The target, a NUDIX hydrolase from Clostridiaceae: MNITFFDLGSISDDDFDYVFIFALYDNKWVFVREKGKDTWEMPVGHKEKNENVYEAAARELFEETGAIGFNLEAICDYSVTIEDRTTYGRLFYADIKELGKLPESEIEEVKLFTKAPDNLTYPKVHNVLFERLMEYLSKR

The starting binder, a nanobody (VHH): EVQLVESGGGLVQAGGSLRLSCVASGITISRSLMAWYRQPPGNERDWVATITKRVTSYADSVKGRFTVSRDNAKNTLYLQMNSLEPEDTATYYCWDSKALIWGQGTLVTVSS

Backbone model:
Amino acid sequence: MNITFFDLGSISDDDFDYVFIFALYDNKWVFVREKGKDTWEMPVGHKEKNENVYEAAARELFEETGAIGFNLEAICDYSVTIEDRTTYGRLFYADIKELGKLPESEIEEVKLFTKAPDNLTYPKVHNVLFERLMEYLSKR
Amino acid sequence: EVQLVESGGGLVQAGGSLRLSCVASGITISRSLMAWYRQPPGNERDWVATITKRVTSYADSVKGRFTVSRDNAKNTLYLQMNSLEPEDTATYYCWDSKALIWGQGTLVTVSS
């Protein structure tokens, strides 16, 4: 598995597969658990053709966490290559100001953690992207 | 079919007031969770205010100056903006959580 980072805007808006969102609320990280699973992950989802990348991130954040007031910041573009398959995403940081009720979705539970839980769905992807986020935030 | 249309933006001097409207069609907003966001020139969209059935909430930067409300009979969401400052200059968008849609935006320019 290879993860490669690009400057923000390097990938055309129509070429994105995913938006990936590290979300903070009340100084804690917002993790989600899918119905039928016992692992935690960050909000992530596909871009739809009738929305731009920001709108996709805003929609996924609401649908998966119930966030109803937030500031989204785009960090960088990235790719994940596994064997012969490459997918593209944009990494976002969300500062959630108002967290509402979880809408009906594939998500069973939303939970706040001071640090990442031990049982992540995709620990390698998560950890590499999180290091990039921390690097970004340290320079602000 | 489902559409949100913002209006009421324009040029105003610092200290002035404006009222923005967001008219909904194809949905009934009386039970919807709705929000206002704004996008300053060259920046990302910032949250401004949210209205639910029971509660309104505001970003710290606008508390005491802005008021969100709705008129169910007119199917319209409002943002009353008082004591406007140059940093309030932005395109203002309304958003509806039930239809998961944004309006096209209305430009507010606050001159010093």
């Amino acid at each position: 598995m290879n993860i490669t980072f690009f400057d923000l805007g390097s990938i055309s808006d129509d070429d994105f597969d995913y938006v990936f969102i590290f979300a903070l609320y009340d100084n804690k990280w917002v993790f989600v658990r899918e119905k039928g699973k016992d692992t935690w992950e960050m909000p992530v989802g596909h871009k739809e053709k009738n929305e731009n990348v920001y709108e996709a991130a805003a929609r996924e954040l609401f649908e998966e966490t119930g966030a109803i007031g937030f500031n989204l910041e785009a960090i960088c573009d990235y790719s994940v290559t596994i064997e012969d398959r490459t997918t593209y995403g944009r990494l976002f940081y969300a500062d959630i100001k108002e967290l509402g009720k979880l809408p009906e979705s594939e998500i069973e539970e939303v939970k706040l953690f001071t640090k990442a839980p031990d049982n992540l769905t995709y620990p390698k992807v998560h950890n590499v992207l999180f290091e990039r986020l921390m690097e970004y935030l340290s320079k602000r | 079919e489902v559409q949100l249309v913002e209006s009421g933006g324009g040029l105003v001097q610092a200290g002035g007031s404006l009222r923005l409207s967001c008219v909904a069609s194809g949905i009934t907003i009386s039970r919807s969770l709705m929000a206002w966001y704004r996008q300053p020139p060259g920046n990302e969209r910032d949250w401004v205010a949210t209205i639910t059935k029971r509660v309104t909430s505001y970003a710290d930067s606008v508390k005491g100056r802005f008021t969100v409300s709705r008129d169910n009979a007119k199917n319209t969401l409002y943002l009353q903006m008082n004591s406007l400052e140059p940093e309030d200059t932005a395109t203002y968008y309304c958003w509806d959580s039930k239809a998961l849609i944004w309006g096209q935006g209305t430009l507010v320019t606050v001159s010093s």

The site consisted mainly of a target helix, carrying Tyr54, Glu55, Ala58, Arg59, Phe62 and Glu63, and neighboring strands, carrying Ile68 through Leu72, Lys97 and Glu98. Numbering here is sequential along each chain and follows no antibody scheme. All structures and binding effects were computed, not measured.

Along the target's strands, the binder's framework residue Tyr37 lay against Phe70, Trp47 made a backbone hydrogen bond to Asn71, and Leu33 in CDR1 and Thr50 in CDR2 met Ile68. Along the target's helix, framework residues Arg45 and Trp102 engaged Tyr54 and Glu55, while Trp95, Ser97 and Leu100 in CDR3 gathered around Phe62. Every substitution was made in the binder, always on the best design so far.

It seemed from the prediction that Leu33→Tyr, Ser57→Gly and Leu100→Ile, placed together in the starting design, were unfavorable to binding. Leu33 had touched target Ile68, Ser57 in CDR2 had grazed target Glu98, and Leu100 had spanned target Arg59, Phe62 and Glu63. The mutant had no reliable pose, and none of the three substitutions could be singled out.

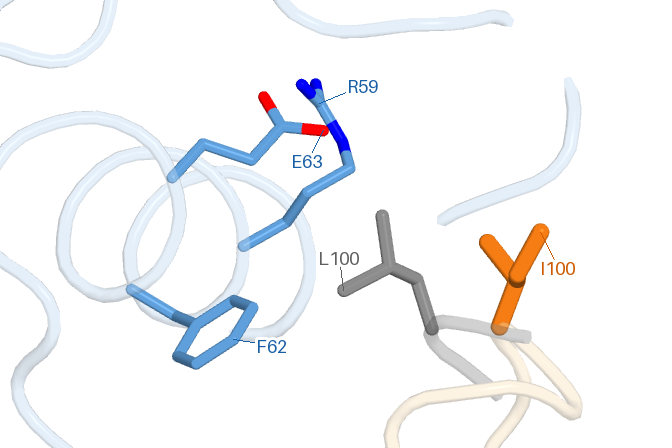
Leu100→Ile laid onto the earlier pose, with the old side chain gray, the new one orange, and target Arg59, Phe62 and Glu63 blue. Dashes in these pictures mark polar contacts in a single prediction; only those that persist from model to model count as bonds in the text.

With the Ser97→Asn mutant, the upshot was much weaker predicted binding. Serine had rested against target Phe62, whereas the mutant could not be placed with confidence. A larger polar amide was probably a poor partner for that aromatic ring.

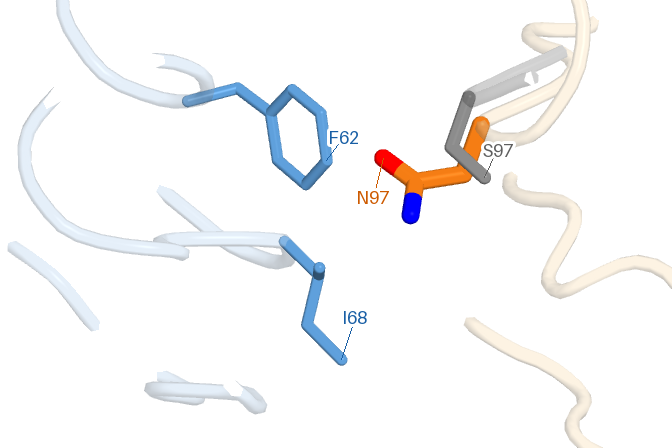
Ser97→Asn beside target Phe62 and Ile68.

When Arg31→Asn, Lys53→Leu and Leu100→Asp were assessed, the binder was predicted to underperform the starting design. Of the three old residues, only Leu100 had made steady contact with the target. Aspartate may have traded nonpolar packing for repulsion from target Glu63, although the pose was uncertain and the other substitutions could have contributed.

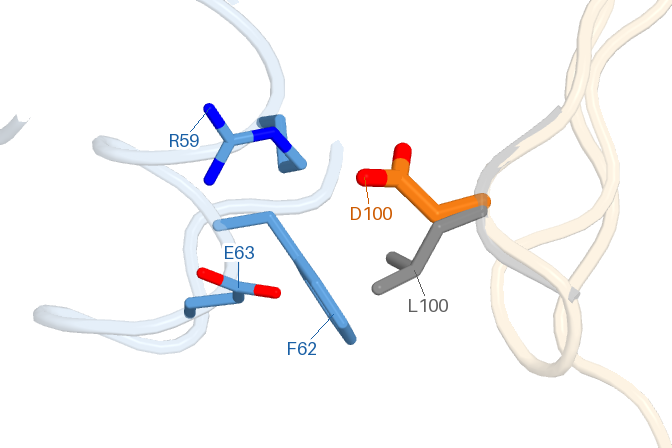
Leu100→Asp laid onto the earlier pose, near target Arg59, Phe62 and Glu63.

The modelled interaction of the Thr50→Ser, Ser97→Thr mutant lost a great deal of strength against the starting design. Thr50 had both packed against target Ile68 and hydrogen-bonded to its backbone. Serine kept the hydroxyl but lacked the methyl, while threonine at 97 added a branch where the binder had met target Phe62. Either could have hurt, and no dependable pose emerged.

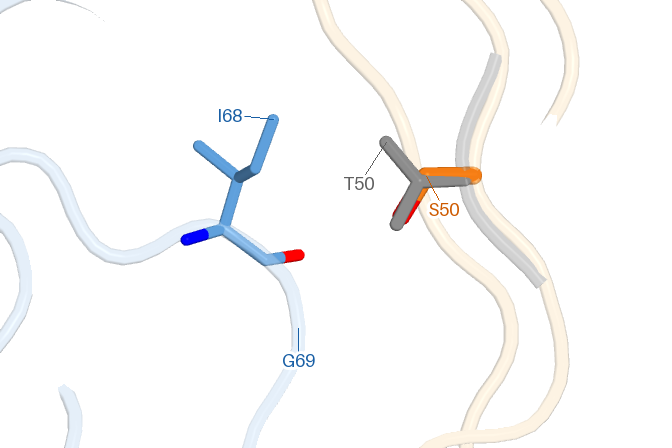
Thr50→Ser laid onto the earlier pose, by target Ile68 and Gly69.

Leu33→Pro on its own appeared unfavorable to predicted binding. Leucine had leaned on target Ile68, and the mutant's placement was unresolved. Proline restricts the backbone and lacks an amide hydrogen, so it may have distorted CDR1.

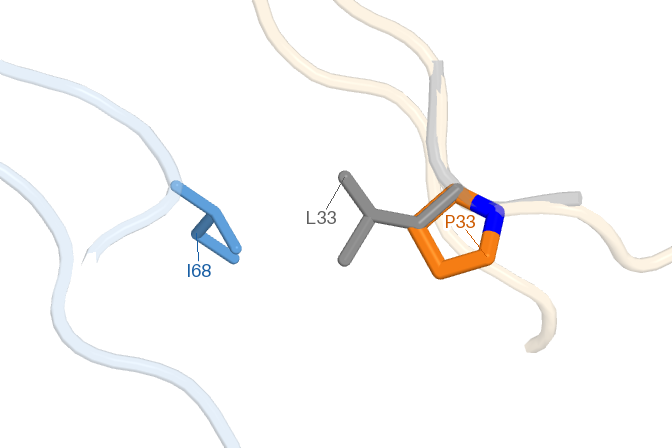
Leu33→Pro laid onto the earlier pose, next to target Ile68.

The mutant combining Leu33→Ala, Thr50→Leu and Trp95→Phe was expected to bind far worse, leaving the starting design in place. The old residues had covered target Ile68 and Phe62, and the new contacts could not be established. Leucine cannot supply threonine's side-chain hydrogen bond, which was one plausible cost among several.

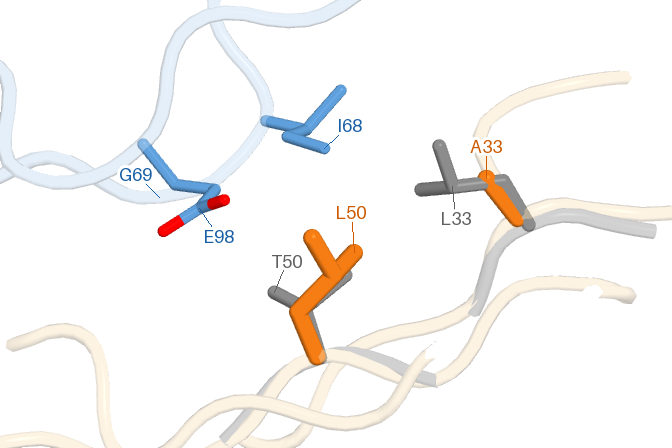
Thr50→Leu and Leu33→Ala laid onto the earlier pose, with target Ile68, Gly69 and Glu98.

Assessed with Ser57→Val, Ser97→Leu and Leu100→Val, the binder was predicted to outperform the starting design, and all three substitutions were carried forward. Val57 now packed against target Glu98, Leu97 reached target Ile68 as well as Phe62, and Val100 retained only target Arg59. Elsewhere, Leu33 gained target Phe62, Tyr37 hydrogen-bonded to the backbone of target Phe70, and Trp95 exchanged target Phe62 for Ala58. Fuller burial of the nonpolar patch was a reasonable explanation, but the credit belonged to the set.

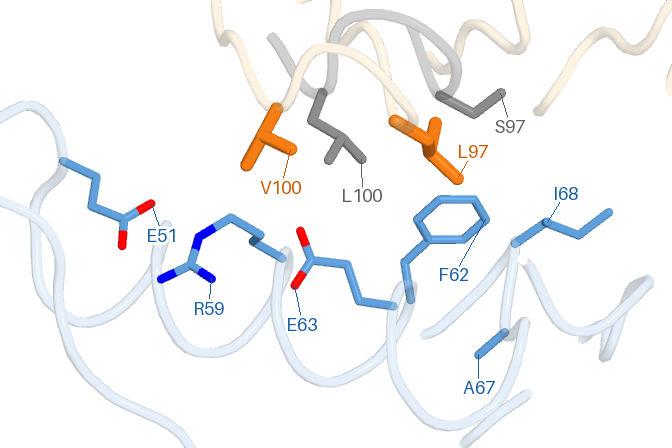
Leu100→Val and Ser97→Leu among target Arg59, Phe62, Glu63 and Ile68.

The computed interaction of the Leu97→Met mutant gained greatly in strength over the best design so far, and methionine was kept. It touched the same target residues as leucine, Phe62 and Ile68, so the contacts alone did not explain the gain. Its flexible, unbranched chain perhaps fitted more closely between them.

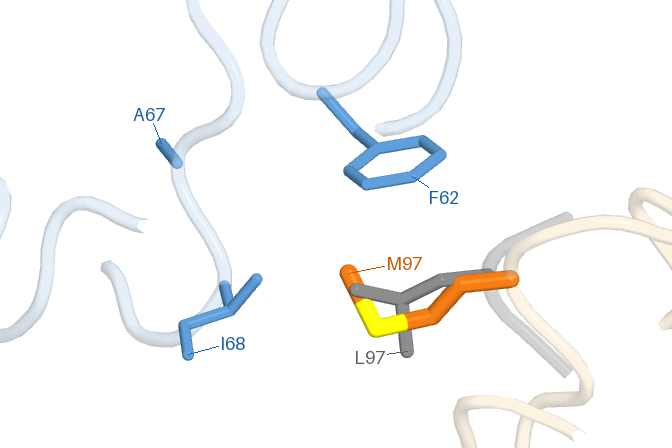
Leu97→Met against target Phe62, Ala67 and Ile68.

Placed in this new design, Leu33→Phe and Met97→Leu seemed strongly unfavorable to modelled binding. Phe33 still met target Phe62 and Ile68, but the pose shifted and Leu97 moved to target Ala58. Arg45 lost target Tyr54 and its salt bridge to Glu55, and Val100 left target Arg59. New contacts from binder Asp46 to target Asn71 and from Val57 to target Ile68 apparently did not compensate. Giving up methionine was likely costly, and the bulky ring may have displaced the binder.

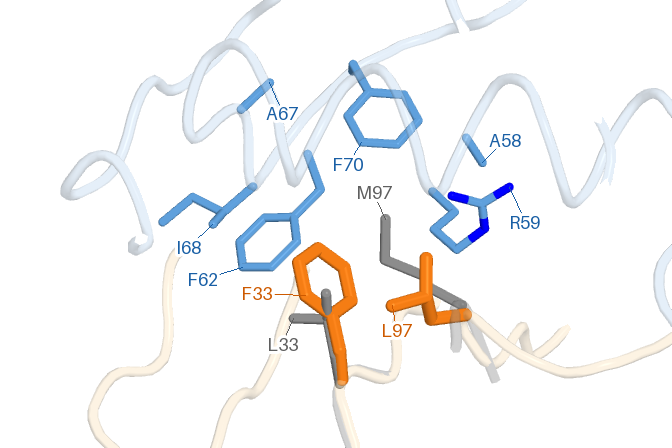
Leu33→Phe and Met97→Leu, with the old binder laid onto the new pose, near target Ala58, Phe62 and Ile68.

For the Thr50→Ser, Val100→Met mutant, the prediction came down to much poorer binding. Thr50 had held target Ile68 and Val100 had touched target Arg59, but the mutant found no convincing pose. Serine at 50 had now appeared in two large losses, which suggested, without isolating it, that threonine's methyl mattered.

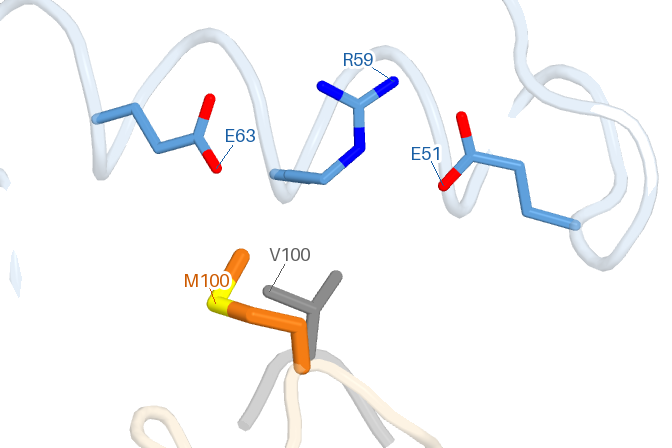
Val100→Met laid onto the earlier pose, by target Glu51, Arg59 and Glu63.

On assessment of Trp95→Tyr, the binder's predicted performance fell far below the best design so far. Tryptophan had bridged target Ala58 on the helix and Phe70 on the strand. The mutant's pose was uncertain, but a smaller, more polar ring presumably filled that space less well.

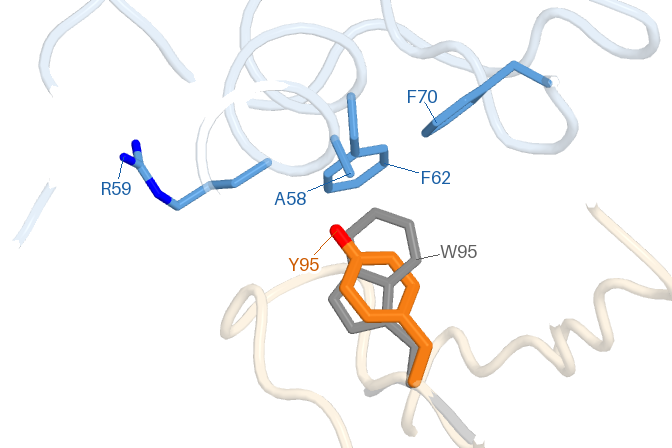
Trp95→Tyr laid onto the earlier pose, amid target Ala58, Arg59, Phe62 and Phe70.

The predicted interaction of the Trp95→Val mutant also weakened sharply. Valine made no lasting contact with the target, and although Met97 picked up target Phe70, that did not make up the loss. Together, the two single substitutions pointed to a need for the broad indole ring.

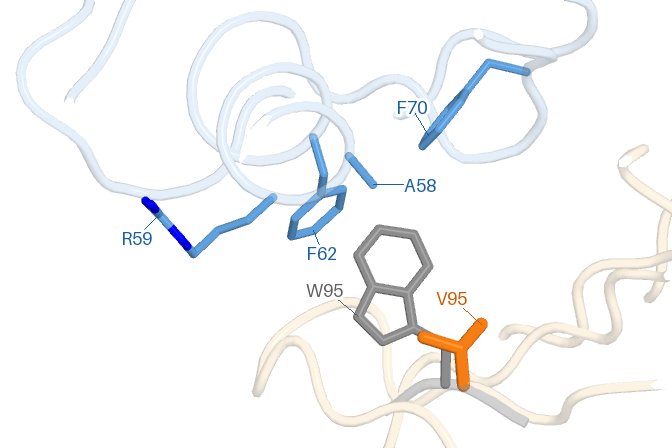
Trp95→Val with target Ala58, Arg59, Phe62 and Phe70.

It appeared that Thr50→Asp, placed in the best design so far, was highly unfavorable to computed binding. Threonine had met both the side chain and the backbone of target Ile68, while the mutant's contacts could not be determined. A charged carboxylate, costly to bury, probably replaced neither the methyl nor the hydroxyl.

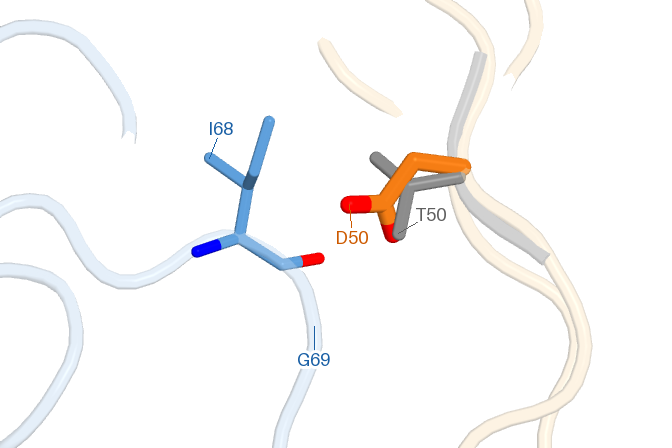
Thr50→Asp laid onto the earlier pose, beside target Ile68 and Gly69.

With the Leu33→Gly, Val100→Arg mutant, the result was better predicted binding, and both substitutions were carried forward. Gly33 gave up leucine's contacts with target Phe62 and Ile68. Arg100 kept the packing against target Arg59 and added salt bridges to target Glu48 and Glu63. Those bridges plausibly outweighed the close approach of like charges, Arg100 to target Arg59 and binder Arg54 to target Lys101, though neither substitution was tested alone.

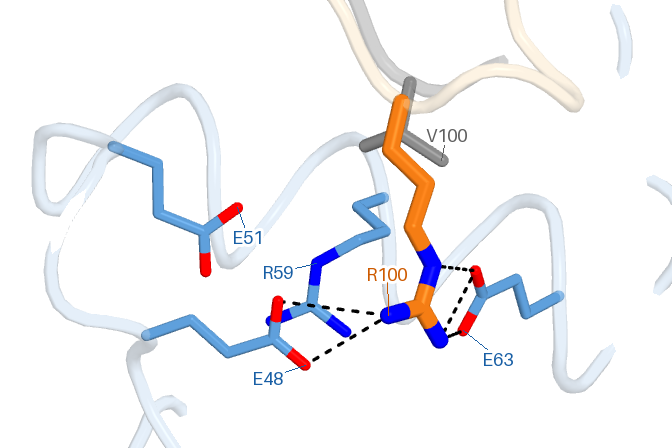
Val100→Arg among target Glu48, Glu51, Arg59 and Glu63.

When Met97→Tyr and Arg100→Asp were assessed, the binder was predicted to fall far short of the best design so far. Met97 had covered target Phe62 and Ile68, and Arg100 had paired with target Glu48 and Glu63. No trustworthy pose emerged, but tyrosine may have been too bulky, and aspartate may have repelled the glutamates.

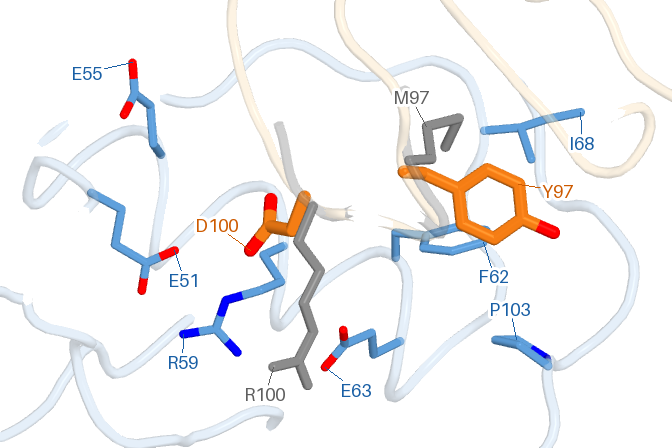
Met97→Tyr and Arg100→Asp laid onto the earlier pose, near target Arg59, Phe62, Glu63 and Ile68.

The modelled interaction of the Arg54→Pro, Lys98→Arg, Arg100→Phe mutant lost strength against the best design so far. Pro54 in CDR2 removed the positive charge near target Lys101, and Arg98 in CDR3 lacked lysine's light touch on target Phe62; neither held a steady contact. Phe100 lay against target Arg59, Phe62 and Glu63 but could form no salt bridges, a likely cost that was not isolated.

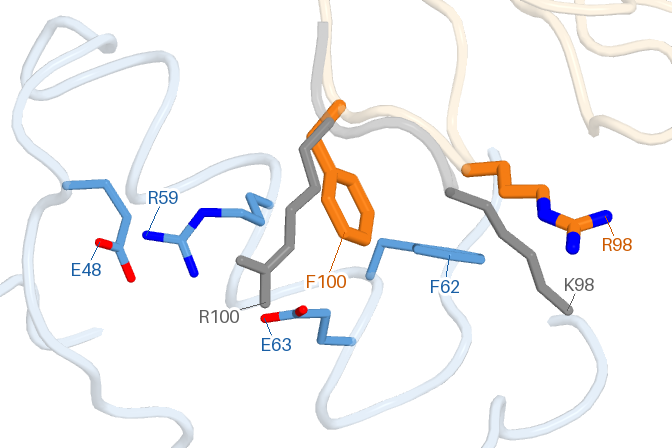
Arg100→Phe and Lys98→Arg with target Glu48, Arg59, Phe62 and Glu63.

The best design overall carried Leu33→Gly, Ser57→Val, Ser97→Met and Leu100→Arg, had a confidently modelled interface, and was predicted to bind far better than the start: EVQLVESGGGLVQAGGSLRLSCVASGITISRSGMAWYRQPPGNERDWVATITKRVTVYADSVKGRFTVSRDNAKNTLYLQMNSLEPEDTATYYCWDMKARIWGQGTLVTVSS

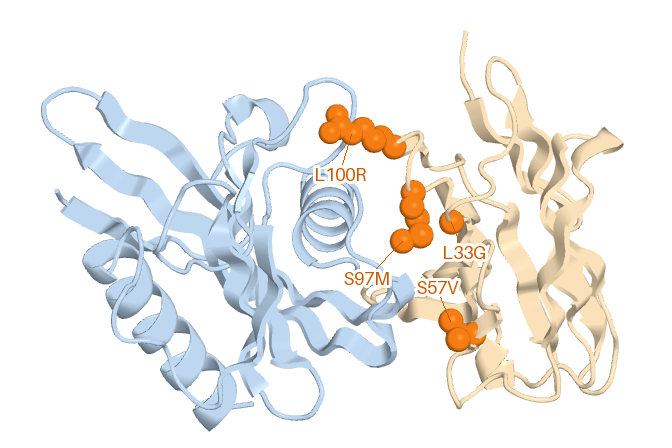
The final complex, with the target pale blue, the binder pale orange, and the side chains that differ from the start as orange spheres.

Against this target, the predictions favored a nonpolar center: the binder's Trp95 across target Ala58 and Phe70, and its flexible Met97 on target Phe62 and Ile68. Thr50 supplied both packing and a hydrogen bond at target Ile68. At the edges, they favored Arg100 toward target Glu48 and Glu63 and Val57 against target Glu98, though each arrived with other substitutions. Binder framework residues Tyr37, Arg45, Trp47 and Trp102 completed the interface but were never varied, and position 33 could do without a side chain in the final design.

The predictions argued most directly against smaller residues at 95, asparagine at 97, aspartate at 50 and proline at 33. From combined substitutions only, they also discouraged aromatic rings at 33, serine or leucine at 50, threonine or tyrosine at 97, and aspartate at 100.